# Fitting a nanobody to a thioredoxin family protein

How does a binder grip a surface that mixes greasy side chains, exposed backbone and charged groups? It must cover the nonpolar parts without crowding them and find partners for the polar ones. Here the surface belongs to a thioredoxin family protein from a Chloroflexota bacterium, and the binder is a nanobody.

Target: MDIELLYFDGCPSWQHTLADLQALLAEAGRDDEVRLVKVDSMDAAERLRFLGSPTVRVDGRDVESGIPAEGYGMECRLYWVDGKPAGTPPREWLARAIAAG

Starting nanobody: QVQLVESGGGSVQAGGSLRLSCAASGSTSGITLMGWYRQAPGKQRELVAAITSAGRTNYADFVKGRFTISRDNAKNTVYLQMNSLKPEDTAVYYCKAENVFKPYRTDEDQYWGQGTQVTVSS

Predicted complex (target, then binder):
């Protein structure tokens, strides 16, 4: 299972997401490692299709359903869960993606 | 402390337009997301639209291209242009400002306006 965490230094909440991923992998009895990918230029953001920090991909698929094919940039990524905004993907989405892998 | 003042509400016929404004004042340097929520009597407050300080927008599904949120960062003001209004859009519209990208947020990381009434007659 290939788990990528793409991040931008200006948005430090990715460390919370890393902790969530590591905890979920341990709970599932898995020893997969999270691969950190730093996005440090607009060219990298476009090439990597980076929707903002943090972005989590499991086997190349974003943990959020129905993501747009545009709007890439070096910025903080906003997540909406049940009408509530957050700066990180919810643990439920991360758990679901890990279980599917 | 941050204070939010909404304006631009009122009564309009179905199909009409209104433009809401929300001005933030005070200690605004930590505000990273501003948006509009609405609450009809007896219903839960729900997202309408939000915009980050970087200009990225998010809209509730019921908006369907009828509303546009915009921001003037120099004035710490957000606007909601509301077109093609329907009776079901009738609600009190609240401005919200928050530090959404702070891990482990508290009540001190978000602020609400007092609300502005929007009434759409059929």
């Amino acid at each position: 299972m290939d788990i990528e965490l793409l991040y931008f230094d200006g948005c430090p909440s990715w460390q919370h997401t890393l902790a969530d991923l590591q905890a979920l992998l341990a709970e599932a009895g898995r020893d997969d490692e999270v691969r950190l990918v730093k996005v440090d230029s607009m060219d990298a953001a476009e090439r990597l299709r980076f929707l903002g920090s943090p972005t989590v991909r499991v086997d190349g698929r974003d943990v959020e359903s129905g993501i747009p094919a545009e709007g890439y940039g070096m910025e903080c990524r906003l997540y909406w869960v049940d009408g509530k905004p957050a700066g990180t993907p919810p643990r439920e989405w991360l758990a679901r993606a890990i279980a599917a892998g | 402390q941050v204070q939010l003042v909404e304006s631009g509400g009122g009564s309009v016929q179905a199909g009409g337009s209104l433009r809401l404004s929300c001005a933030a004042s005070g200690s605004t340097s930590g505000i990273t997301l501003m948006g509009w929520y609405r609450q009809a009597p007896g219903k839960q407050r729900e997202l309408v639209a939000a915009i980050t300080s970087a200009g990225r927008t998010n809209y509730a599904d019921f908006v369907k291209g009828r509303f546009t949120i915009s921001r003037d960062n120099a004035k710490n003001t957000v606007y909601l242009q509301m077109n093609s209004l329907k009776p079901e859009d009738t609600a009190v519209y609240y401005c919200k400002a928050e530090n959404v990208f702070k891990p482990y947020r508290t009540d001190e990381d978000q602020y609400w306006g007092q609300g502005t009434q929007v009434t759409v007659s059929s």

All structures here are computed, so every effect on binding is a prediction rather than a measurement. Numbering runs sequentially along each chain and follows no antibody scheme.

At the start, the nanobody's Leu33, Leu47, Ala50, Asn58, Val100 and Phe101 cover a patch around target Leu78, Trp80 and Pro85. Its Tyr104 rests on target His16, Arg56 forms a salt bridge with target Glu75, and Arg105 hydrogen-bonds to the backbone of target Pro85. Every swap is in the nanobody, and each mutant is compared with the working design, the best so far.

## 1. Phe101→Trp

What does Phe101→Trp do in CDR3? It is expected to reduce affinity, and is dropped. Phenylalanine lies against target Cys76, Arg77, Leu78 and Gly87. Tryptophan keeps these neighbors and adds hydrogen bonds to the backbone of target Ser13 and Arg77, while nanobody Val100 gains one to target Gly87. However, nanobody Arg105 loses its bond to the target, so accommodating the larger ring may cost more than it returns.

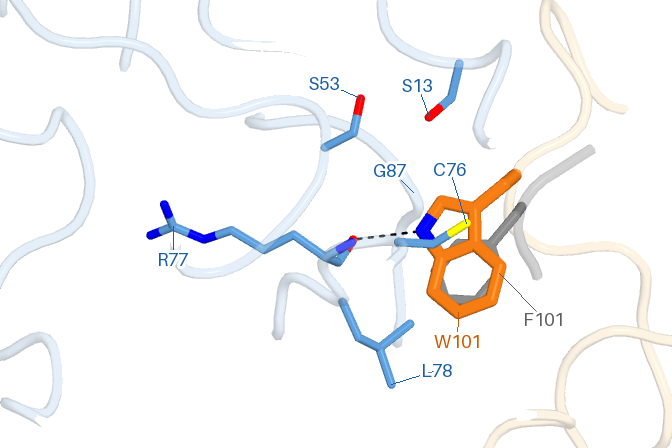
Phe101→Trp near target Ser13, Cys76, Arg77 and Leu78, with the old side chain gray, the new one orange and target residues blue. Dashes in these pictures mark polar contacts in a single prediction; only those that persist from model to model count as bonds in the text.

## 2. Asn58→Tyr + Phe101→Trp + Tyr104→Trp

How does Asn58→Tyr + Phe101→Trp + Tyr104→Trp fare? Predicted affinity rises, and this becomes the working design. In CDR2, Tyr58 extends asparagine's contact with target Trp80 to Leu78. In CDR3, Trp104 covers target Gln15 as well as His16, and Trp101 sits as in mutant 1. Nanobody Ala50 leaves target Trp80, and Arg56 loses a hydrogen bond to target Gly71. Since Trp101 alone was unfavorable, the gain probably involves the other swaps, whose shares cannot be separated here.

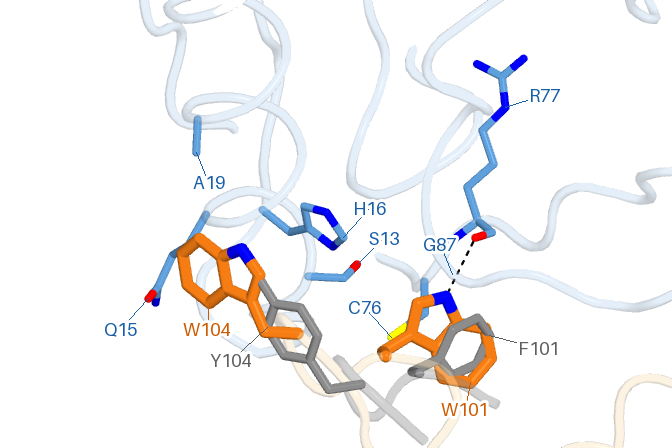
Phe101→Trp and Tyr104→Trp with target Ser13, Gln15, His16, Cys76 and Arg77.

## 3. Trp101→Leu

Can Trp101→Leu fill the same space with an aliphatic group? The mutant is expected to be a much weaker binder. Leucine touches only target Cys76, giving up tryptophan's hydrogen bonds and its contacts with Ser13, Arg77, Leu78 and Gly87. A short, branched side chain apparently cannot span this surface.

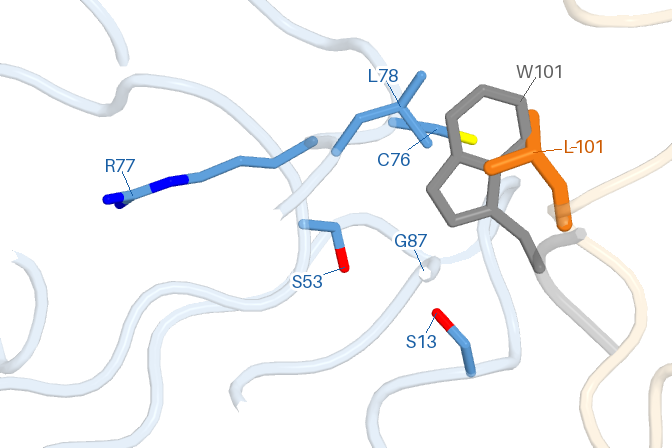
Trp101→Leu beside target Ser13, Cys76, Arg77, Leu78 and Gly87.

## 4. Trp101→Phe

What happens when Trp101→Phe restores the original ring? This is expected to enhance affinity, so the working design now carries Tyr58, Phe101 and Trp104. Phenylalanine lies on target Cys76, Leu78 and Gly87 without tryptophan's hydrogen bonds, and nanobody Ala50 returns to target Trp80. As in mutant 1, the fit of the ring seems to matter more than extra contacts.

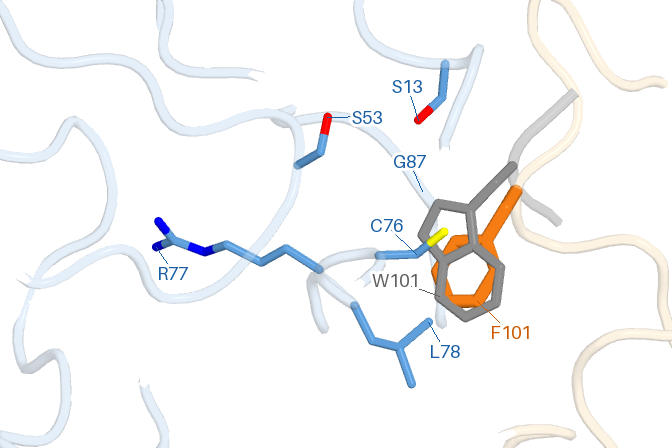
Trp101→Phe among target Ser13, Cys76, Arg77, Leu78 and Gly87.

## 5. Leu33→Phe

How does CDR1 respond to Leu33→Phe? Predicted affinity falls sharply. Leucine touches target Leu78 and Pro85, whereas phenylalanine trades Leu78 for Trp80. Nanobody Ala50 loses target Trp80, and Trp104 loses the backbone hydrogen bond to target His16 that it makes in the working design. The ring may be too bulky for the nanobody to seat as before.

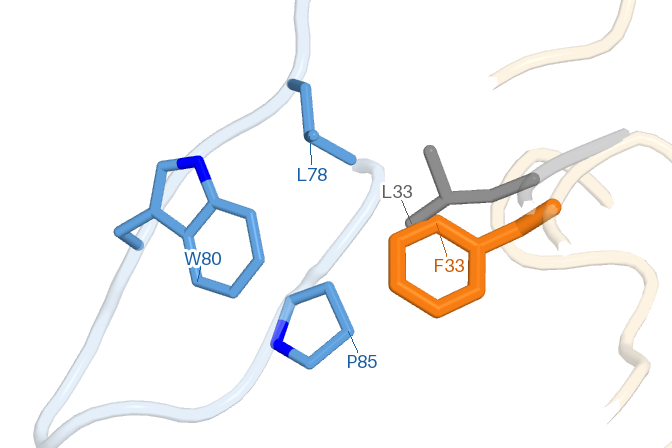
Leu33→Phe with target Leu78, Trp80 and Pro85.

## 6. Val100→Phe

What follows from Val100→Phe in CDR3? It is predicted to be very harmful. Valine nestles against target Leu78, Pro85 and Ala86, with its backbone bonded to that of Gly87. Phenylalanine touches all these residues but loses the bond, and nanobody Trp104 and Arg105 lose their hydrogen bonds to the target too. The added bulk probably pushes the loop out of position.

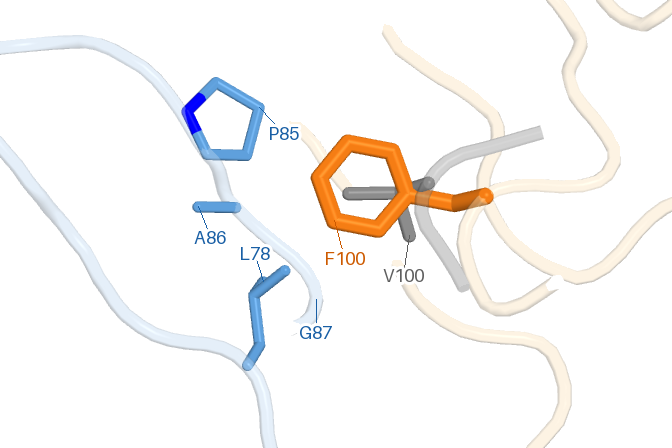
Val100→Phe against target Leu78, Pro85, Ala86 and Gly87.

## 7. Arg56→His + Phe101→Leu + Pro103→Leu

Where does Arg56→His + Phe101→Leu + Pro103→Leu rank? Far lower, and the complex cannot be modeled with confidence. The swaps remove the arginine that pairs with target Glu75, the ring on target Cys76 and Leu78, and the proline on target Pro12 and Ser13. Mutant 3 makes Leu101 a suspect, but the blame cannot be divided.

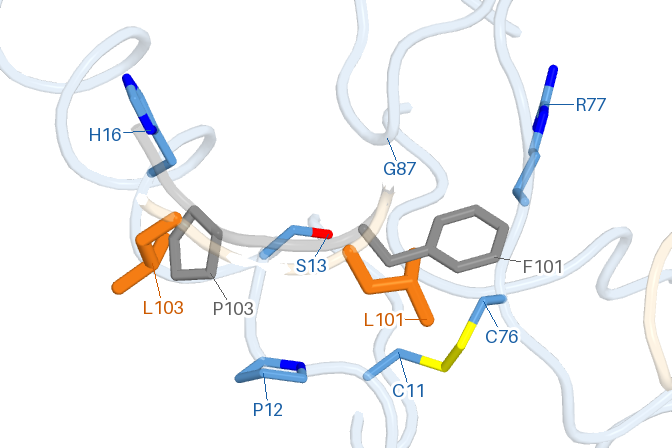
Phe101→Leu and Pro103→Leu near target Pro12, Ser13, His16, Cys76 and Arg77.

## 8. Pro103→Ile

What is the effect of Pro103→Ile alone? It is expected to reduce affinity greatly. Isoleucine still touches target Pro12 and Ser13, but the surrounding CDR3 loosens: Val100 loses its bond to target Gly87, and Trp104 loses target Gln15 and its bond to His16. Proline restricts backbone rotation, so it may hold these neighbors in place.

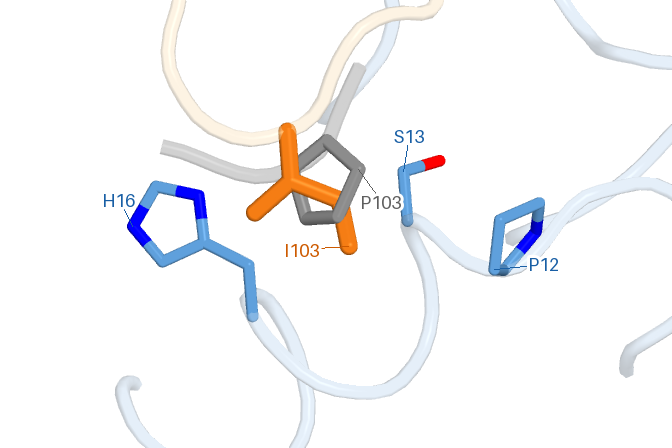
Pro103→Ile beside target Pro12, Ser13 and His16.

## 9. Pro103→Leu

Does Pro103→Leu, which branches farther from the backbone, behave differently? This mutant also ranks far lower. Leucine keeps target Pro12 but leaves Ser13, and nanobody Val100 and Trp104 suffer the same losses as with isoleucine. New contacts from nanobody Leu33 to target Trp80 and from Phe101 to target Arg77 do not compensate. Greasiness seems no substitute for proline's shape.

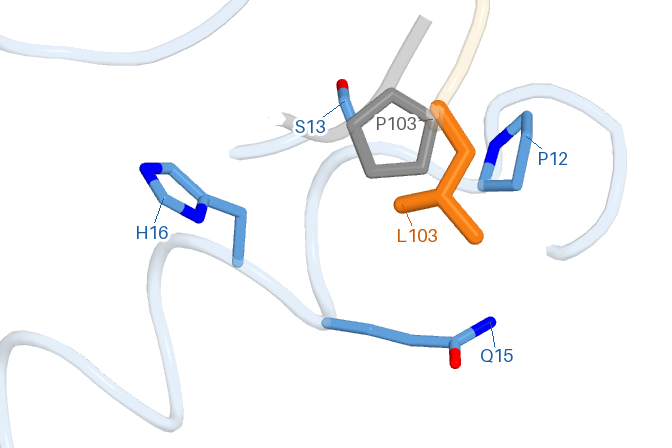
Pro103→Leu with target Pro12, Ser13, Gln15 and His16.

## 10. Leu33→Trp

What does Leu33→Trp bring to the nonpolar patch? Predicted affinity falls steeply, and no reliable bound arrangement emerges. There are thus no new contacts to interpret. Taken with mutant 5, the result suggests that leucine's place beside target Leu78 and Pro85 has little room for a ring.

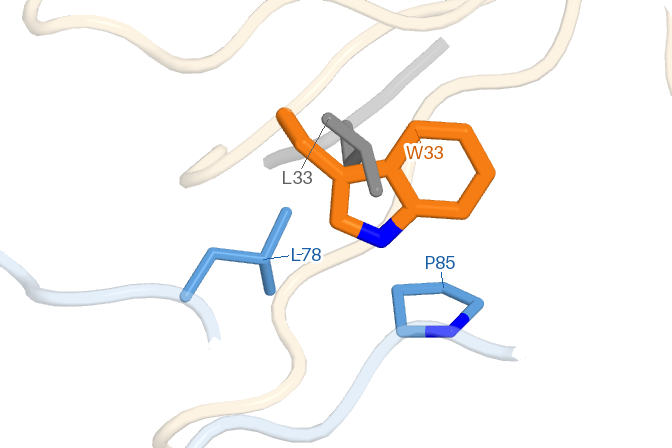
Leu33→Trp next to target Leu78 and Pro85.

## 11. Phe101→Met

How well does Phe101→Met stand in for the ring? The mutant is expected to be a far weaker binder. Methionine reaches target Cys76 and Leu78 but not Gly87. Nanobody Val100 slips off target Ala86, and the backbone bond to target His16 comes from Pro103 instead of Trp104. A flexible chain may brace the loop less well than a flat ring.

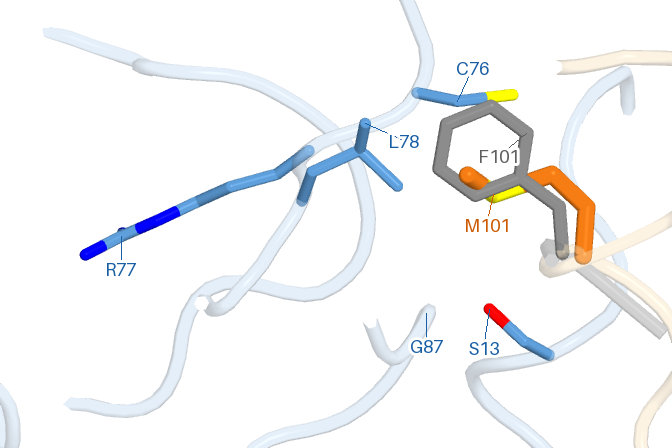
Phe101→Met near target Cys76, Arg77, Leu78 and Gly87.

## 12. Pro103→Thr

What if Pro103→Thr places a hydroxyl at the interface? The swap is predicted to be very harmful. Threonine hydrogen-bonds to the backbone of target Pro12 and touches Ser13, yet nanobody Trp104 again loses target Gln15 and its bond to His16. Polar and nonpolar replacements share this loss, which supports a structural role for proline.

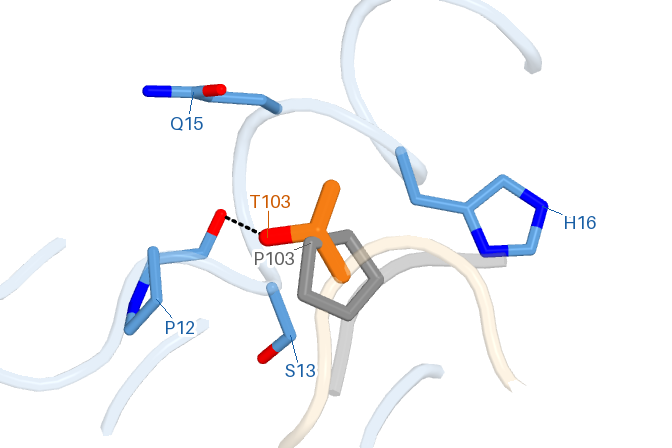
Pro103→Thr with target Pro12, Ser13, Gln15 and His16.

## 13. Arg56→Glu + Tyr58→Asp + Phe101→Arg

How do the charges of Arg56→Glu + Tyr58→Asp + Phe101→Arg suit the site? The mutant ranks far lower, with no trustworthy model of the complex. In the earlier arrangement, Glu56 would face the like charge of target Glu75, Asp58 would replace a ring on target Leu78 and Trp80, and Arg101 would bring charge near target Leu78 and Arg77. Any of these could contribute.

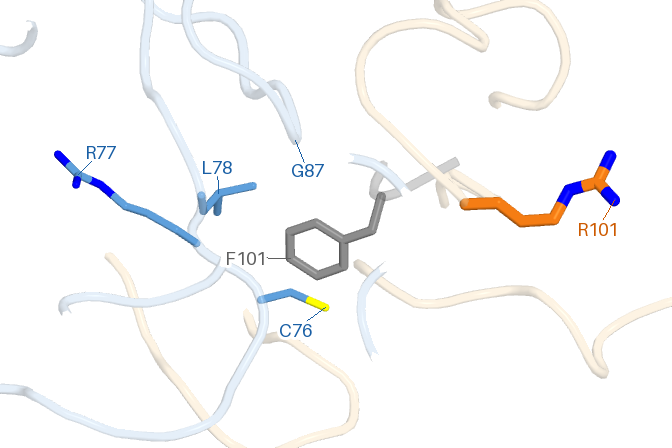
Phe101→Arg, laid onto the earlier design's pose, with target Cys76, Arg77, Leu78 and Gly87.

## 14. Glu98→Asp

Does Glu98→Asp, which shortens an acidic CDR3 side chain, matter? It is predicted to be helpful, and Asp98 joins the working design. Either residue only grazes target Pro85, so the contacts do not explain the gain.

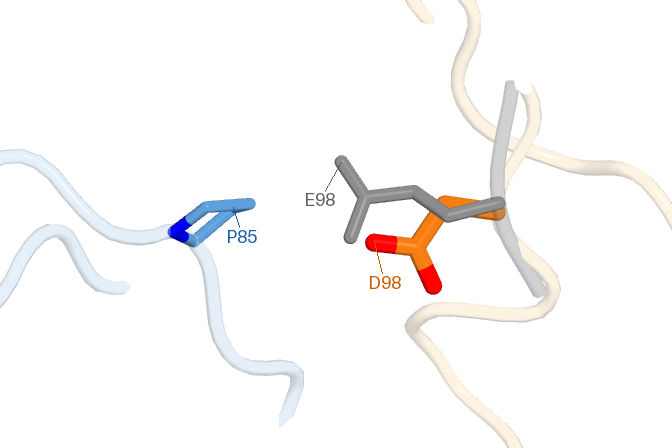
Glu98→Asp near target Pro85.

## 15. Leu33→Val

What comes of a smaller side chain, Leu33→Val? Predicted affinity falls a long way. Valine loses target Pro85 and scarcely reaches Leu78, while nanobody Trp104 and Arg105 lose their hydrogen bonds to the target. With both larger and smaller residues disfavored, this position appears to need leucine's particular size and shape.

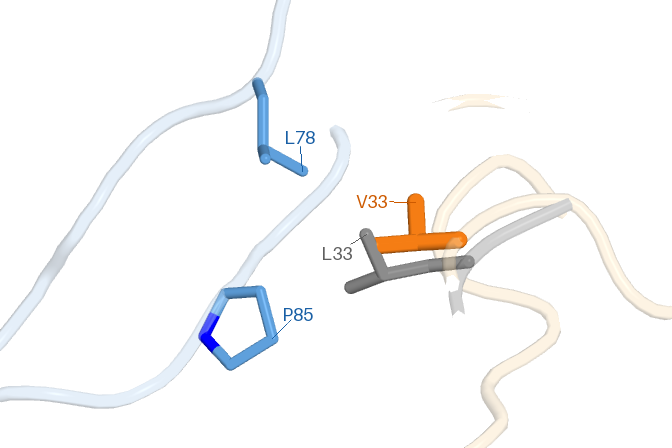
Leu33→Val beside target Leu78 and Pro85.

## 16. Phe101→Met

How does Phe101→Met fare with Asp98 present? It is again expected to reduce affinity greatly. This time methionine keeps target Cys76, Leu78 and Gly87 and adds a backbone hydrogen bond to Ser13. The contacts do not account for the drop, though it fits a preference for an aromatic ring here.

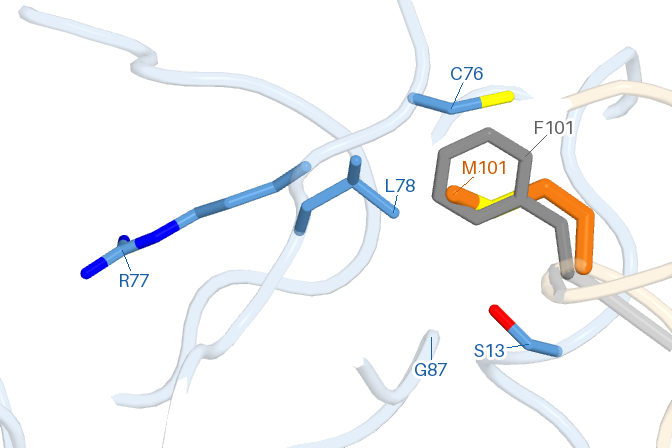
Phe101→Met among target Ser13, Cys76, Leu78 and Gly87.

## 17. Trp104→Leu

What does Trp104→Leu change at the target's helix? The mutant is expected to be a weaker binder. Tryptophan lies against target His16 and bonds to it through its own backbone, whereas leucine only brushes it. Nanobody Val100 also loses its bond to target Gly87, and Pro103 leaves target Ser13. A broad ring probably covers the histidine better and steadies the loop.

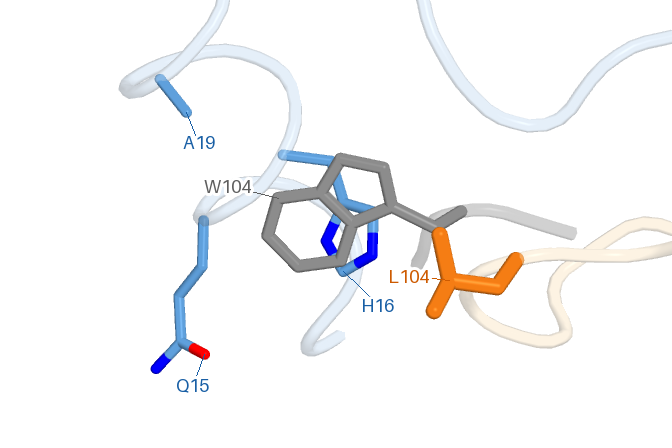
Trp104→Leu with target Gln15, His16 and Ala19.

## 18. Tyr58→Asp

What does Tyr58→Asp do by itself? It is predicted to be harmless but no real improvement, so Tyr58 stays. Aspartate gives up target Leu78, keeps touching Trp80 and gains a hydrogen bond to it, perhaps an even trade. This suggests that the trouble in mutant 13 lay mainly with its other swaps.

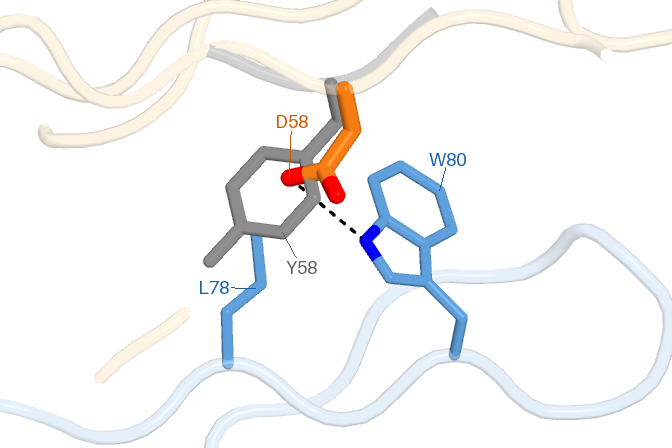
Tyr58→Asp beside target Leu78 and Trp80.

## 19. Arg105→Leu

How does Arg105→Leu affect CDR3? Predicted affinity falls sharply. Arginine hydrogen-bonds to the backbone of target Pro85, while leucine has no side-chain donor and makes no lasting contact with the target. The bond to target His16 also shifts from nanobody Trp104 to Pro103. Arginine probably tethers this part of the loop.

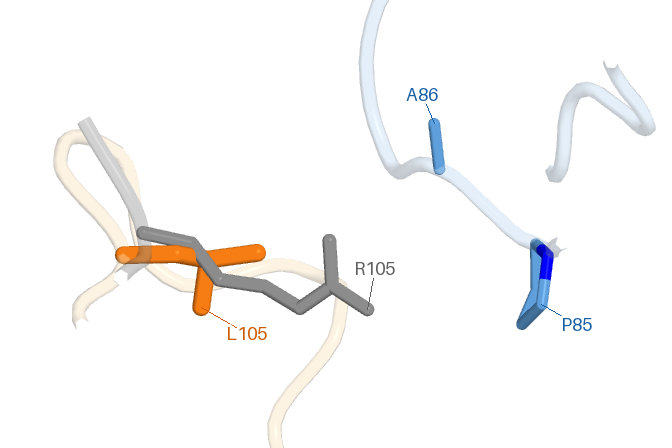
Arg105→Leu near target Pro85 and Ala86.

## What this target wants

The best design overall is mutant 14, which differs from the start by Asn58→Tyr + Glu98→Asp + Tyr104→Trp. It is expected to be a much stronger binder than the starting nanobody, and its interface is predicted with confidence.

Final nanobody: QVQLVESGGGSVQAGGSLRLSCAASGSTSGITLMGWYRQAPGKQRELVAAITSAGRTYYADFVKGRFTISRDNAKNTVYLQMNSLKPEDTAVYYCKADNVFKPWRTDEDQYWGQGTQVTVSS

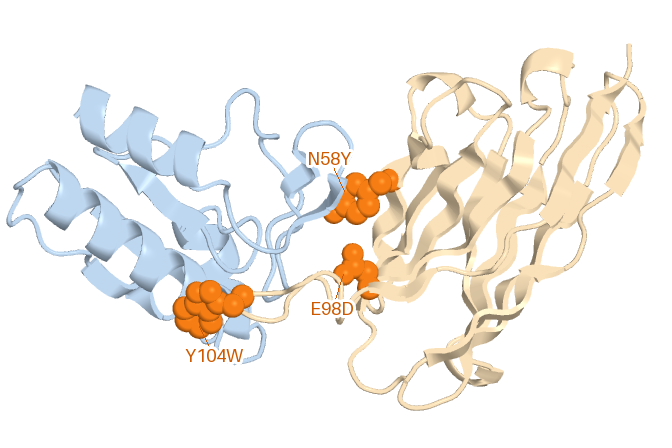
The final complex, with the target pale blue, the nanobody pale orange and the side chains that differ from the start as orange spheres.

The predictions favor closely sized nonpolar side chains over target Leu78 and Pro85: leucine at nanobody position 33 and valine at 100. At 101 they favor phenylalanine, lying on target Cys76, Leu78 and Gly87, with tryptophan next and leucine and methionine far behind. Toward the target's helix, they favor proline at 103 against Pro12 and Ser13, and a large aromatic at 104 against His16.

Among the nanobody's polar residues, the models favor arginine at 105 to reach the target backbone and, for unclear reasons, aspartate at 98. Arg56 pairs with target Glu75 and seems worth keeping, although it was never changed alone. Around target Trp80, nanobody Leu47 and Ala50 remain untested, while position 58 accepts tyrosine or aspartate.

The predictions argue against rings at 33 or 100, shrinking Leu33, removing the ring at 101 or 104, and replacing Pro103 or Arg105. A new hydrogen bond or contact is a poor bargain when it loosens the hold of the rest of CDR3.